# Mutating an antibody Fv against a bacterial heavy-metal resistance protein

The target is a bacterial heavy-metal resistance protein: MRLVLLIGALALSATTTLAAQPTAGPPGRPQPPDPLGESFFPPELIMSHQAELALQETQRATIMTELQQAQAKFVELQWRMSAEAERLAKLLQPTTVNEAQALEQIDRTLAVEREIKRAQVALLIRIKNVLTTQQQAKLAALRRGG

The starting Fv, with heavy (HC) and light (LC) chains each numbered sequentially: VH: EVQLVESGGGLVKPGGSLKLSCTASGFTVSDYSMSWVRQTPEKRLEWVAFILKEEDFKYYPDTVKGRFTISRDNAENTLYLQMSSLKSEDTAIYYCARSKLSVMAYWGLGTTLTVSS VL: DIQMTQSPSSLSASLGGRVTITCKASQDIRYLLAWYQHKPGKGPRLLIHYTELLQPGIPSRFSGSGSGRDYSFSISNLEPEDVATYYCLQNRPPFSFGAGTKLELK

Backbone model:
Amino acid sequence: MRLVLLIGALALSATTTLAAQPTAGPPGRPQPPDPLGESFFPPELIMSHQAELALQETQRATIMTELQQAQAKFVELQWRMSAEAERLAKLLQPTTVNEAQALEQIDRTLAVEREIKRAQVALLIRIKNVLTTQQQAKLAALRRGG
Amino acid sequence: EVQLVESGGGLVKPGGSLKLSCTASGFTVSDYSMSWVRQTPEKRLEWVAFILKEEDFKYYPDTVKGRFTISRDNAENTLYLQMSSLKSEDTAIYYCARSKLSVMAYWGLGTTLTVSS
Amino acid sequence: DIQMTQSPSSLSASLGGRVTITCKASQDIRYLLAWYQHKPGKGPRLLIHYTELLQPGIPSRFSGSGSGRDYSFSISNLEPEDVATYYCLQNRPPFSFGAGTKLELK
């Protein structure tokens, strides 16, 4: 909890404040579509149910390679977000803030967030495309509780 | 081939200062995130400093924050750890490490710092 | 910060035998776990990353498994060169190590 606040406090707070977006919308209003939640399967769900999915060794090897490559990228991007958050904090600390510099720094932060989102979606697509229709149906049932 | 050679260790009294060096070959230090990790006499490994590739972002655990400074000199292809206000619990073998795929994959042989009265 | 509880602190086992070392994280680390071998006078050697992926050149008698907070590392067919201290490392920044396990042969 404290680490999340330290690493991305300023830039990720703006993003996570906007993420008061609805995992639970107001009563009586439909939730907006969640393309990641509806169409994709978390890697953790796949890896914890390998036997139930009858995952073939070639599928497993491909998925593990994709997960390792994505993990390496996410760890790097997490450090880059920390760097951009620190840089932004320094630009905002003075009593007079240079707007052009601050907004340029916001653009740098958004570029890292864009890369994070693209990497997340790319991983989920690559994993989904390895799975058969039957495997995907099984995962959809498991995601619904079971 | 990737090589990391630490140097600059020695015996220092409490309150003293010392600067460790890590000379790299086979790669450019600015192209990779780098770390200092120490092994205590109790054989515990502790991560004590990080510097982000291509950036001057640095990170330290609370145990050394304010006392240790990681830096690099890209012209000399060398990573540094400046240590000050040294305490007996800083006695350790200090390793530099280079990340590969965001995992500390390449390590030097270490250099020993002893802090004693 | 994420604490890693590594056990046991030491092991004694026979040549050709099998040992298992565990690490438990204080929170879910989503497979972001590496295993290192460390011998005196040398730098730590990366054996396994991402829970179970062997580094090139590491014999298959080394293996890893786990998920969530609970991770295991095993050495089968123990050889004399396996005498070392073994550490887990969690890779969610900031990194943190387990306390280590010293392996000796009987």

All structures and binding outcomes here are computational estimates, and none has been measured.

## LC N91→Y

What does an aromatic ring do in CDR-L3?

Result: Predicted affinity increases, and this mutant becomes the parent. Asparagine and tyrosine both just graze target V75, so direct contacts don't explain the gain. The pose shifts, and HC E55 loses both an unfavorable approach to target E84 and a salt bridge with target R108.

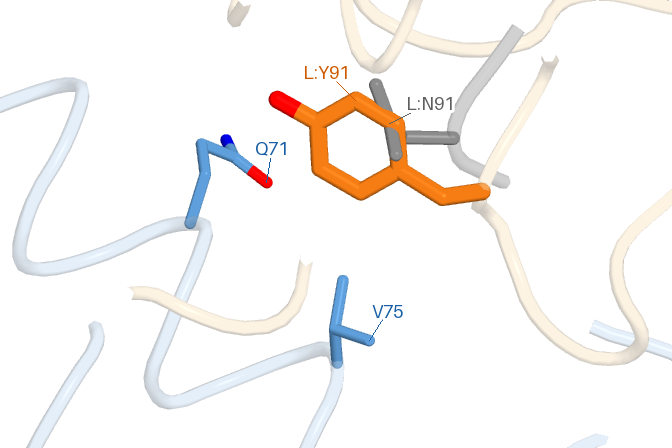
LC N91→Y near target Q71 and V75, with the old side chain gray, the new one orange and target residues blue. In every panel, a dashed line is a polar contact in that particular model; the text follows the consensus of the predictions, so the two can differ.

## HC F57→Y

Does adding a hydroxyl in CDR-H2 matter?

Result: Predicted affinity is about the same, and the parent stays. Tyrosine keeps the contact with target A83 and adds hydrogen bonds to target E84 and R87. These may only repay the cost of displacing water.

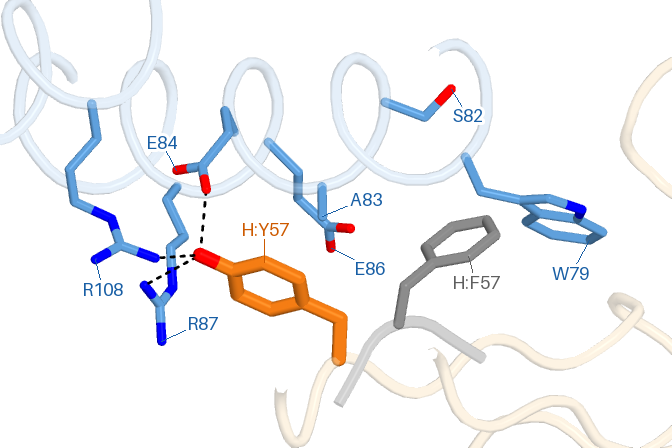
HC F57→Y beside target A83, E84 and R87.

## HC E55→T and LC R92→M

What happens when CDR-H2 and CDR-L3 each lose a charge?

Result: Predicted affinity holds roughly steady, so neither mutation is kept. In a shifted pose, HC T55 gives up glutamate's faint contact with target R80. LC M92 rests against target E76, whereas arginine only brushes target Q78.

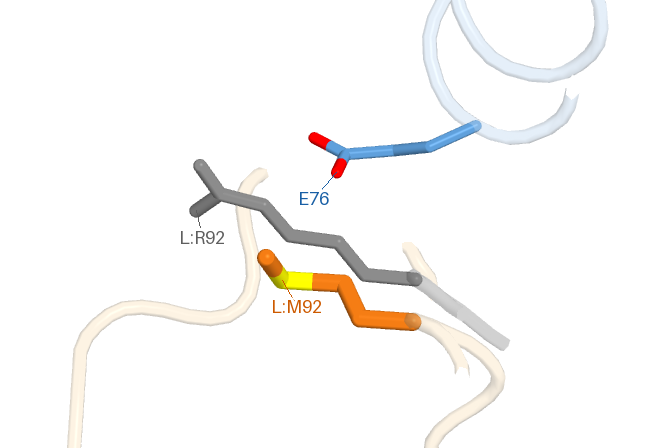
LC R92→M near target E76, with the old binder overlaid on the new pose.

## HC F57→L and HC L101→N

How does a smaller CDR-H2 residue pair with a polar one in CDR-H3?

Result: Predicted binding changes little, and the parent stands. HC L57 touches target R80 as well as A83. HC N101 trades leucine's contact with target A72 for a hydrogen bond to target Q68, so gains and losses may cancel.

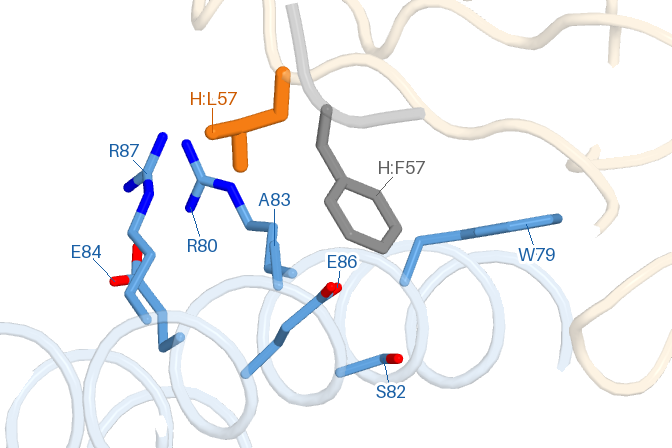
HC F57→L near target W79, R80 and A83.

## LC P93→I and LC F95→V

Do branched aliphatic side chains suit CDR-L3?

Result: The pair is predicted to weaken binding and is dropped. LC I93 keeps proline's contacts with target V75 and W79 but loses Q78. The pose shifts, and both LC position 95 and HC W47 lose contact with target W79. Other residues move against that tryptophan, but may not replace its original aromatic partners.

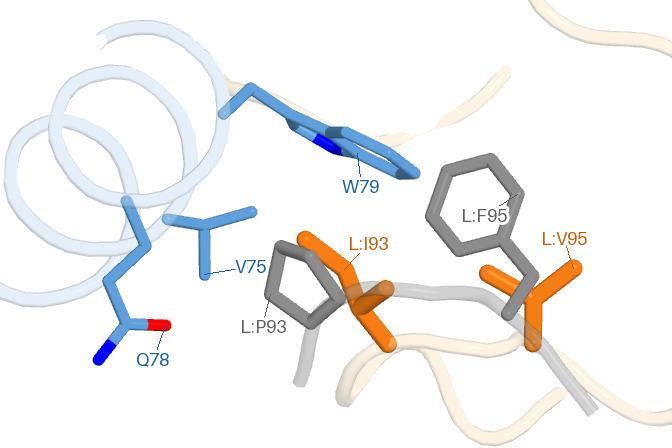
LC P93→I and LC F95→V with target V75, Q78 and W79.

## HC L52→F

What if this CDR-H2 leucine becomes aromatic?

Result: Predicted affinity is lower, so leucine stays. Phenylalanine retains the contact with target R80 and adds W79. The contacts don't explain the loss, though a rigid ring may fit less comfortably.

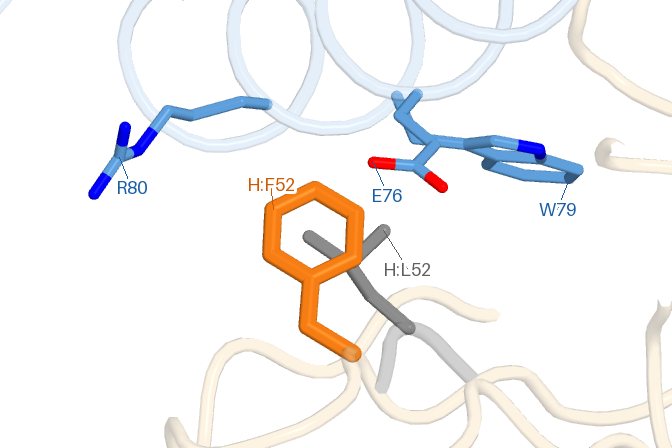
HC L52→F beside target E76, W79 and R80.

## HC F50→V and HC L101→D

How do a trimmed CDR-H2 side chain and a CDR-H3 acid fare together?

Result: Predicted affinity decreases, and the parent remains. HC V50 still meets target W79, but has less surface to offer than phenylalanine. HC D101 keeps target Q68 and loses A72, while the salt bridge from HC K53 to target E76 breaks. Either mutation could be responsible.

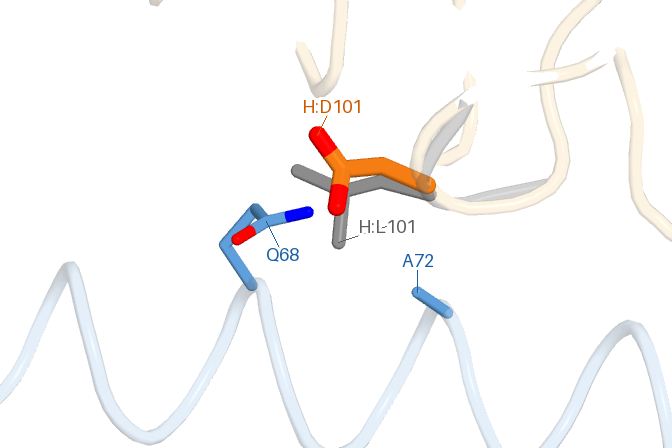
HC L101→D with target Q68 and A72.

## HC S102→T

Does one extra methyl group in CDR-H3 make a difference?

Result: It is predicted to diminish binding, so serine stays. Threonine still lies against target A72 and V75, but the pose shifts and serine's hydrogen bond to the A72 backbone disappears. Branching probably disturbs the hydroxyl's placement.

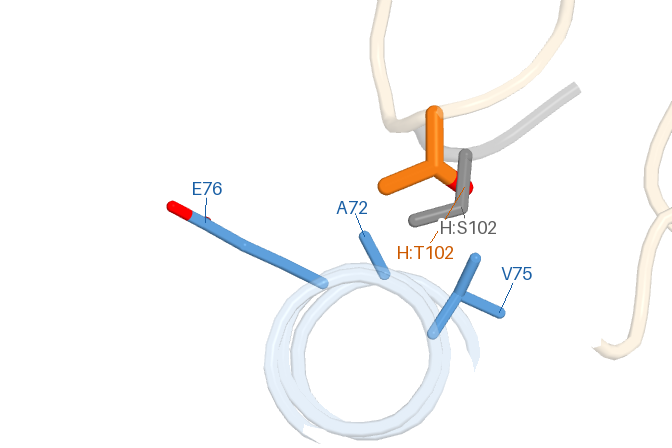
HC S102→T near target A72, V75 and E76.

## HC S102→K

What about a long, positive side chain there?

Result: Predicted affinity is far lower, and the mutant is discarded. No reliable pose emerges, so lysine's contacts are unknown. It plausibly cannot fit where serine nestles against the target helix.

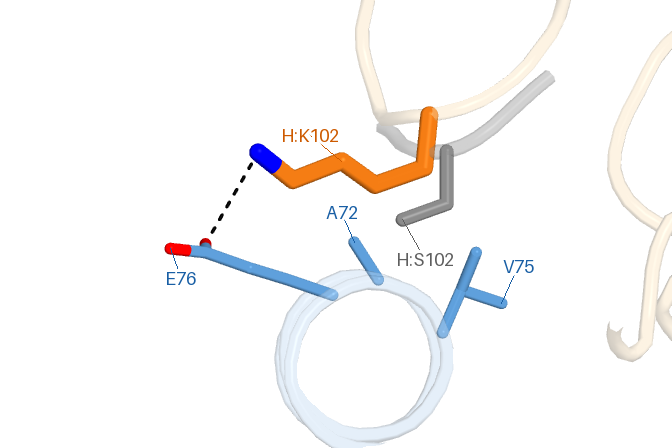
HC S102→K with target A72, V75 and E76.

## HC Y59→I and HC S102→D

What follows from an aliphatic residue in CDR-H2 and an acid in CDR-H3?

Result: Predicted affinity decreases sharply, and neither mutation is kept. The complex cannot be modelled with confidence. In the parent, HC Y59 touches target W79 and S82, and HC S102 bonds to the target backbone. Losing the ring or burying a charge could each be costly.

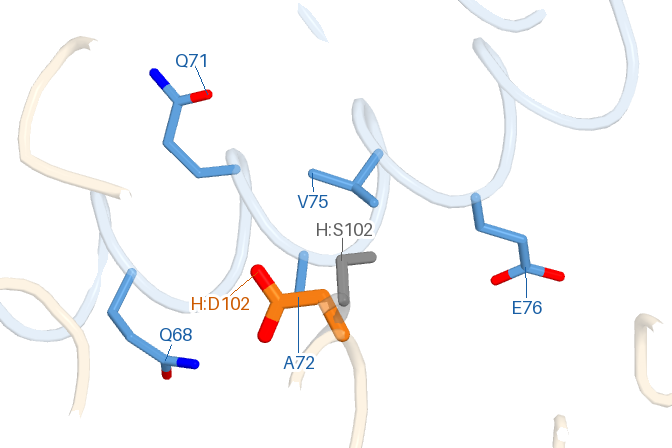
HC S102→D near target Q71, A72, V75 and E76.

## LC R30→N and LC Y31→K

What if CDR-L1's positive charge moves along by one position?

Result: The pair is predicted to strengthen binding, making this the new parent. The pose shifts, and LC N30 lightly touches target Q71, where arginine has no stable partner. LC K31 gives up tyrosine's contact with target E44. These small changes don't clearly explain the gain or single out either mutation.

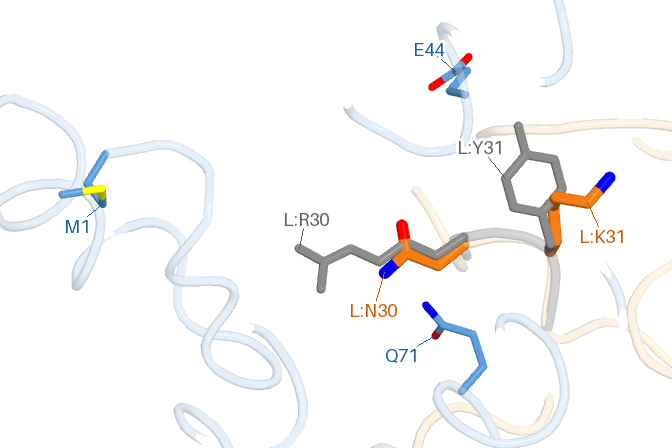
LC R30→N and LC Y31→K with target M1, E44 and Q71.

## HC F57→Y and HC L101→D

How do two previously tried mutations behave together on this parent?

Result: Predicted affinity is higher, and both are carried forward. Where phenylalanine touches target W79, S82 and A83, HC Y57 lies along target R80, A83, E84 and R87, hydrogen bonding to E84, R87 and R108. HC Y59 gains a hydrogen bond to the target W79 backbone, while HC D101 loosens leucine's contacts with target Q68 and A72.

A hydroxyl that both donates and accepts hydrogen bonds may suit this patch of mixed charges. Yet tyrosine alone makes little difference on the earlier parent, so the credit belongs to the pair in this background.

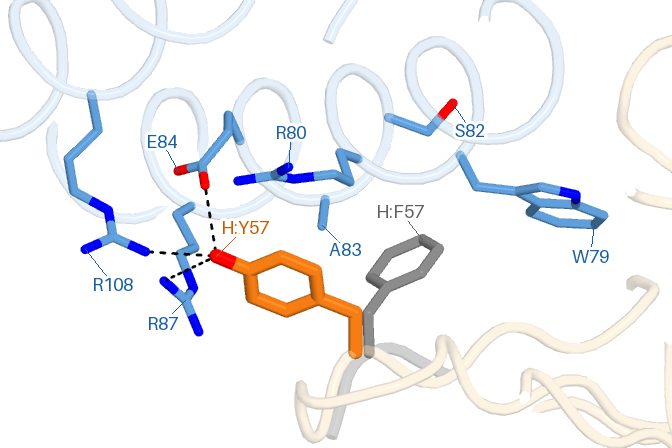
HC F57→Y among target R80, A83, E84, R87 and R108.

## HC Y57→I and HC S102→M

Can hydrophobic side chains stand in for two hydroxyl-bearing ones?

Result: Predicted affinity decreases, leaving the parent in place. HC I57 retains only target A83. HC M102 reaches target E76 but loses the backbone bond to A72, and HC K53 loses its salt bridge. The missing polar interactions likely outweigh the added contact.

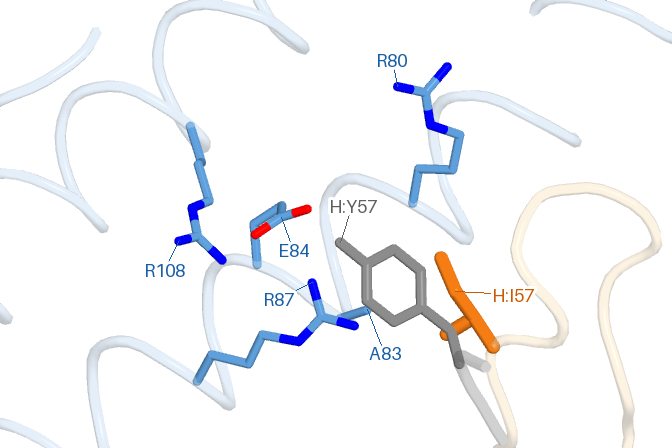
HC Y57→I beside target A83, E84, R87 and R108.

## HC L52→D and HC D101→V

What if CDR-H2 gains an acid while CDR-H3 loses one?

Result: This is predicted to weaken binding greatly, and the mutant is set aside. Without a trustworthy pose, the cause is uncertain. HC D101 only skims target Q68 and A72 in the parent, whereas HC L52 rests on target R80. Aspartate there might be repelled by nearby target E76.

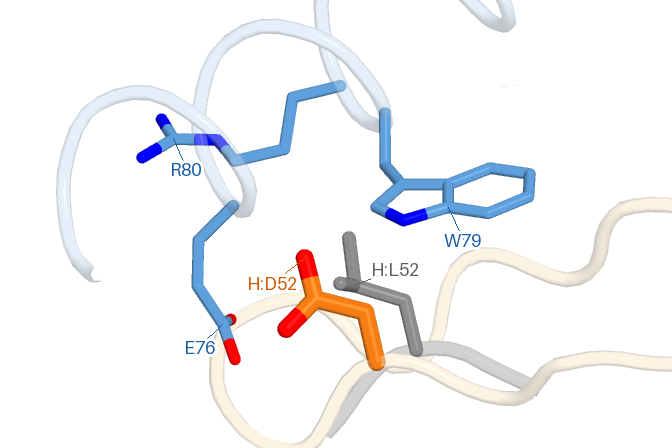
HC L52→D near target E76, W79 and R80.

## HC F50→W and LC E52→P

How does a larger CDR-H2 ring combine with proline in CDR-L2?

Result: Predicted affinity is lower, so the parent is retained. Tryptophan contacts target W79 as phenylalanine does, while proline removes the salt bridge from LC E52 to target R60. That loss is a plausible cause, though ring size or loop shape could also matter.

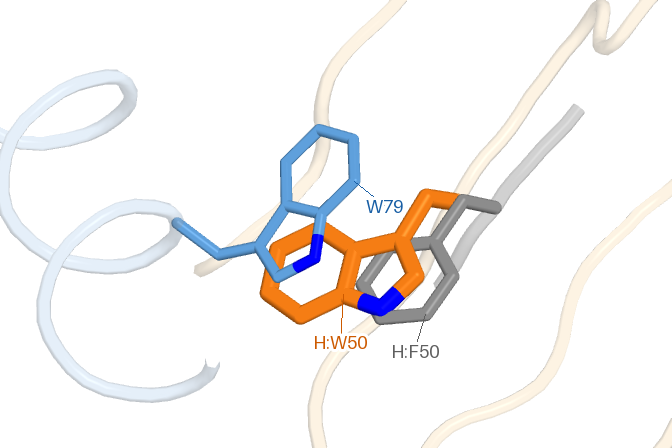
HC F50→W with target W79.

## The final design

The best design carries HC F57→Y, HC L101→D, LC R30→N, LC Y31→K and LC N91→Y: VH: EVQLVESGGGLVKPGGSLKLSCTASGFTVSDYSMSWVRQTPEKRLEWVAFILKEEDYKYYPDTVKGRFTISRDNAENTLYLQMSSLKSEDTAIYYCARSKDSVMAYWGLGTTLTVSS VL: DIQMTQSPSSLSASLGGRVTITCKASQDINKLLAWYQHKPGKGPRLLIHYTELLQPGIPSRFSGSGSGRDYSFSISNLEPEDVATYYCLQYRPPFSFGAGTKLELK

Its predicted affinity is far higher than the starting Fv's, and its interface is modelled with moderate confidence.

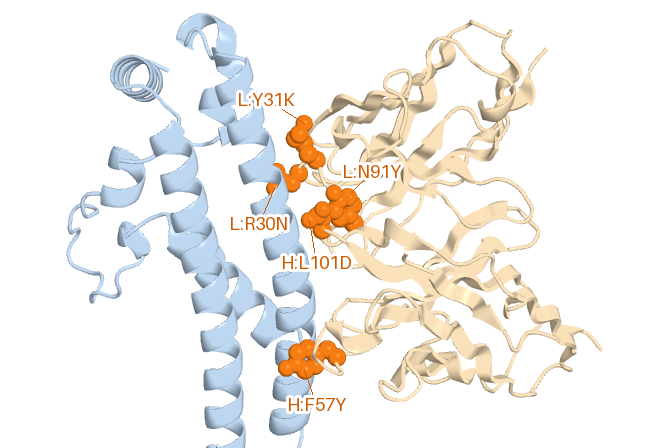
The final complex, with the target pale blue, the binder pale orange and mutated side chains as orange spheres.

## What this target wants

The predictions favor aromatic residues around target W79: HC W47, HC F50, HC Y59 and LC F95, supported by LC P93. At HC 102 they favor a small serine bonded to the target A72 backbone, since every mutant replacing it has lower predicted affinity.

Polar contacts complete the modelled site. HC Y57, favored together with HC D101, bonds to target E84, R87 and R108. HC K53 and LC E52 supply opposite charges for target E76 and R60, respectively. LC Y50 covers target L67, Q68 and Q71, and LC N30 hydrogen bonds to that same Q71.

The predictions argue against bulk or charge at HC 102, phenylalanine in place of HC L52, and combinations that put an acid at HC 52, strip rings from around target W79 or break either salt bridge.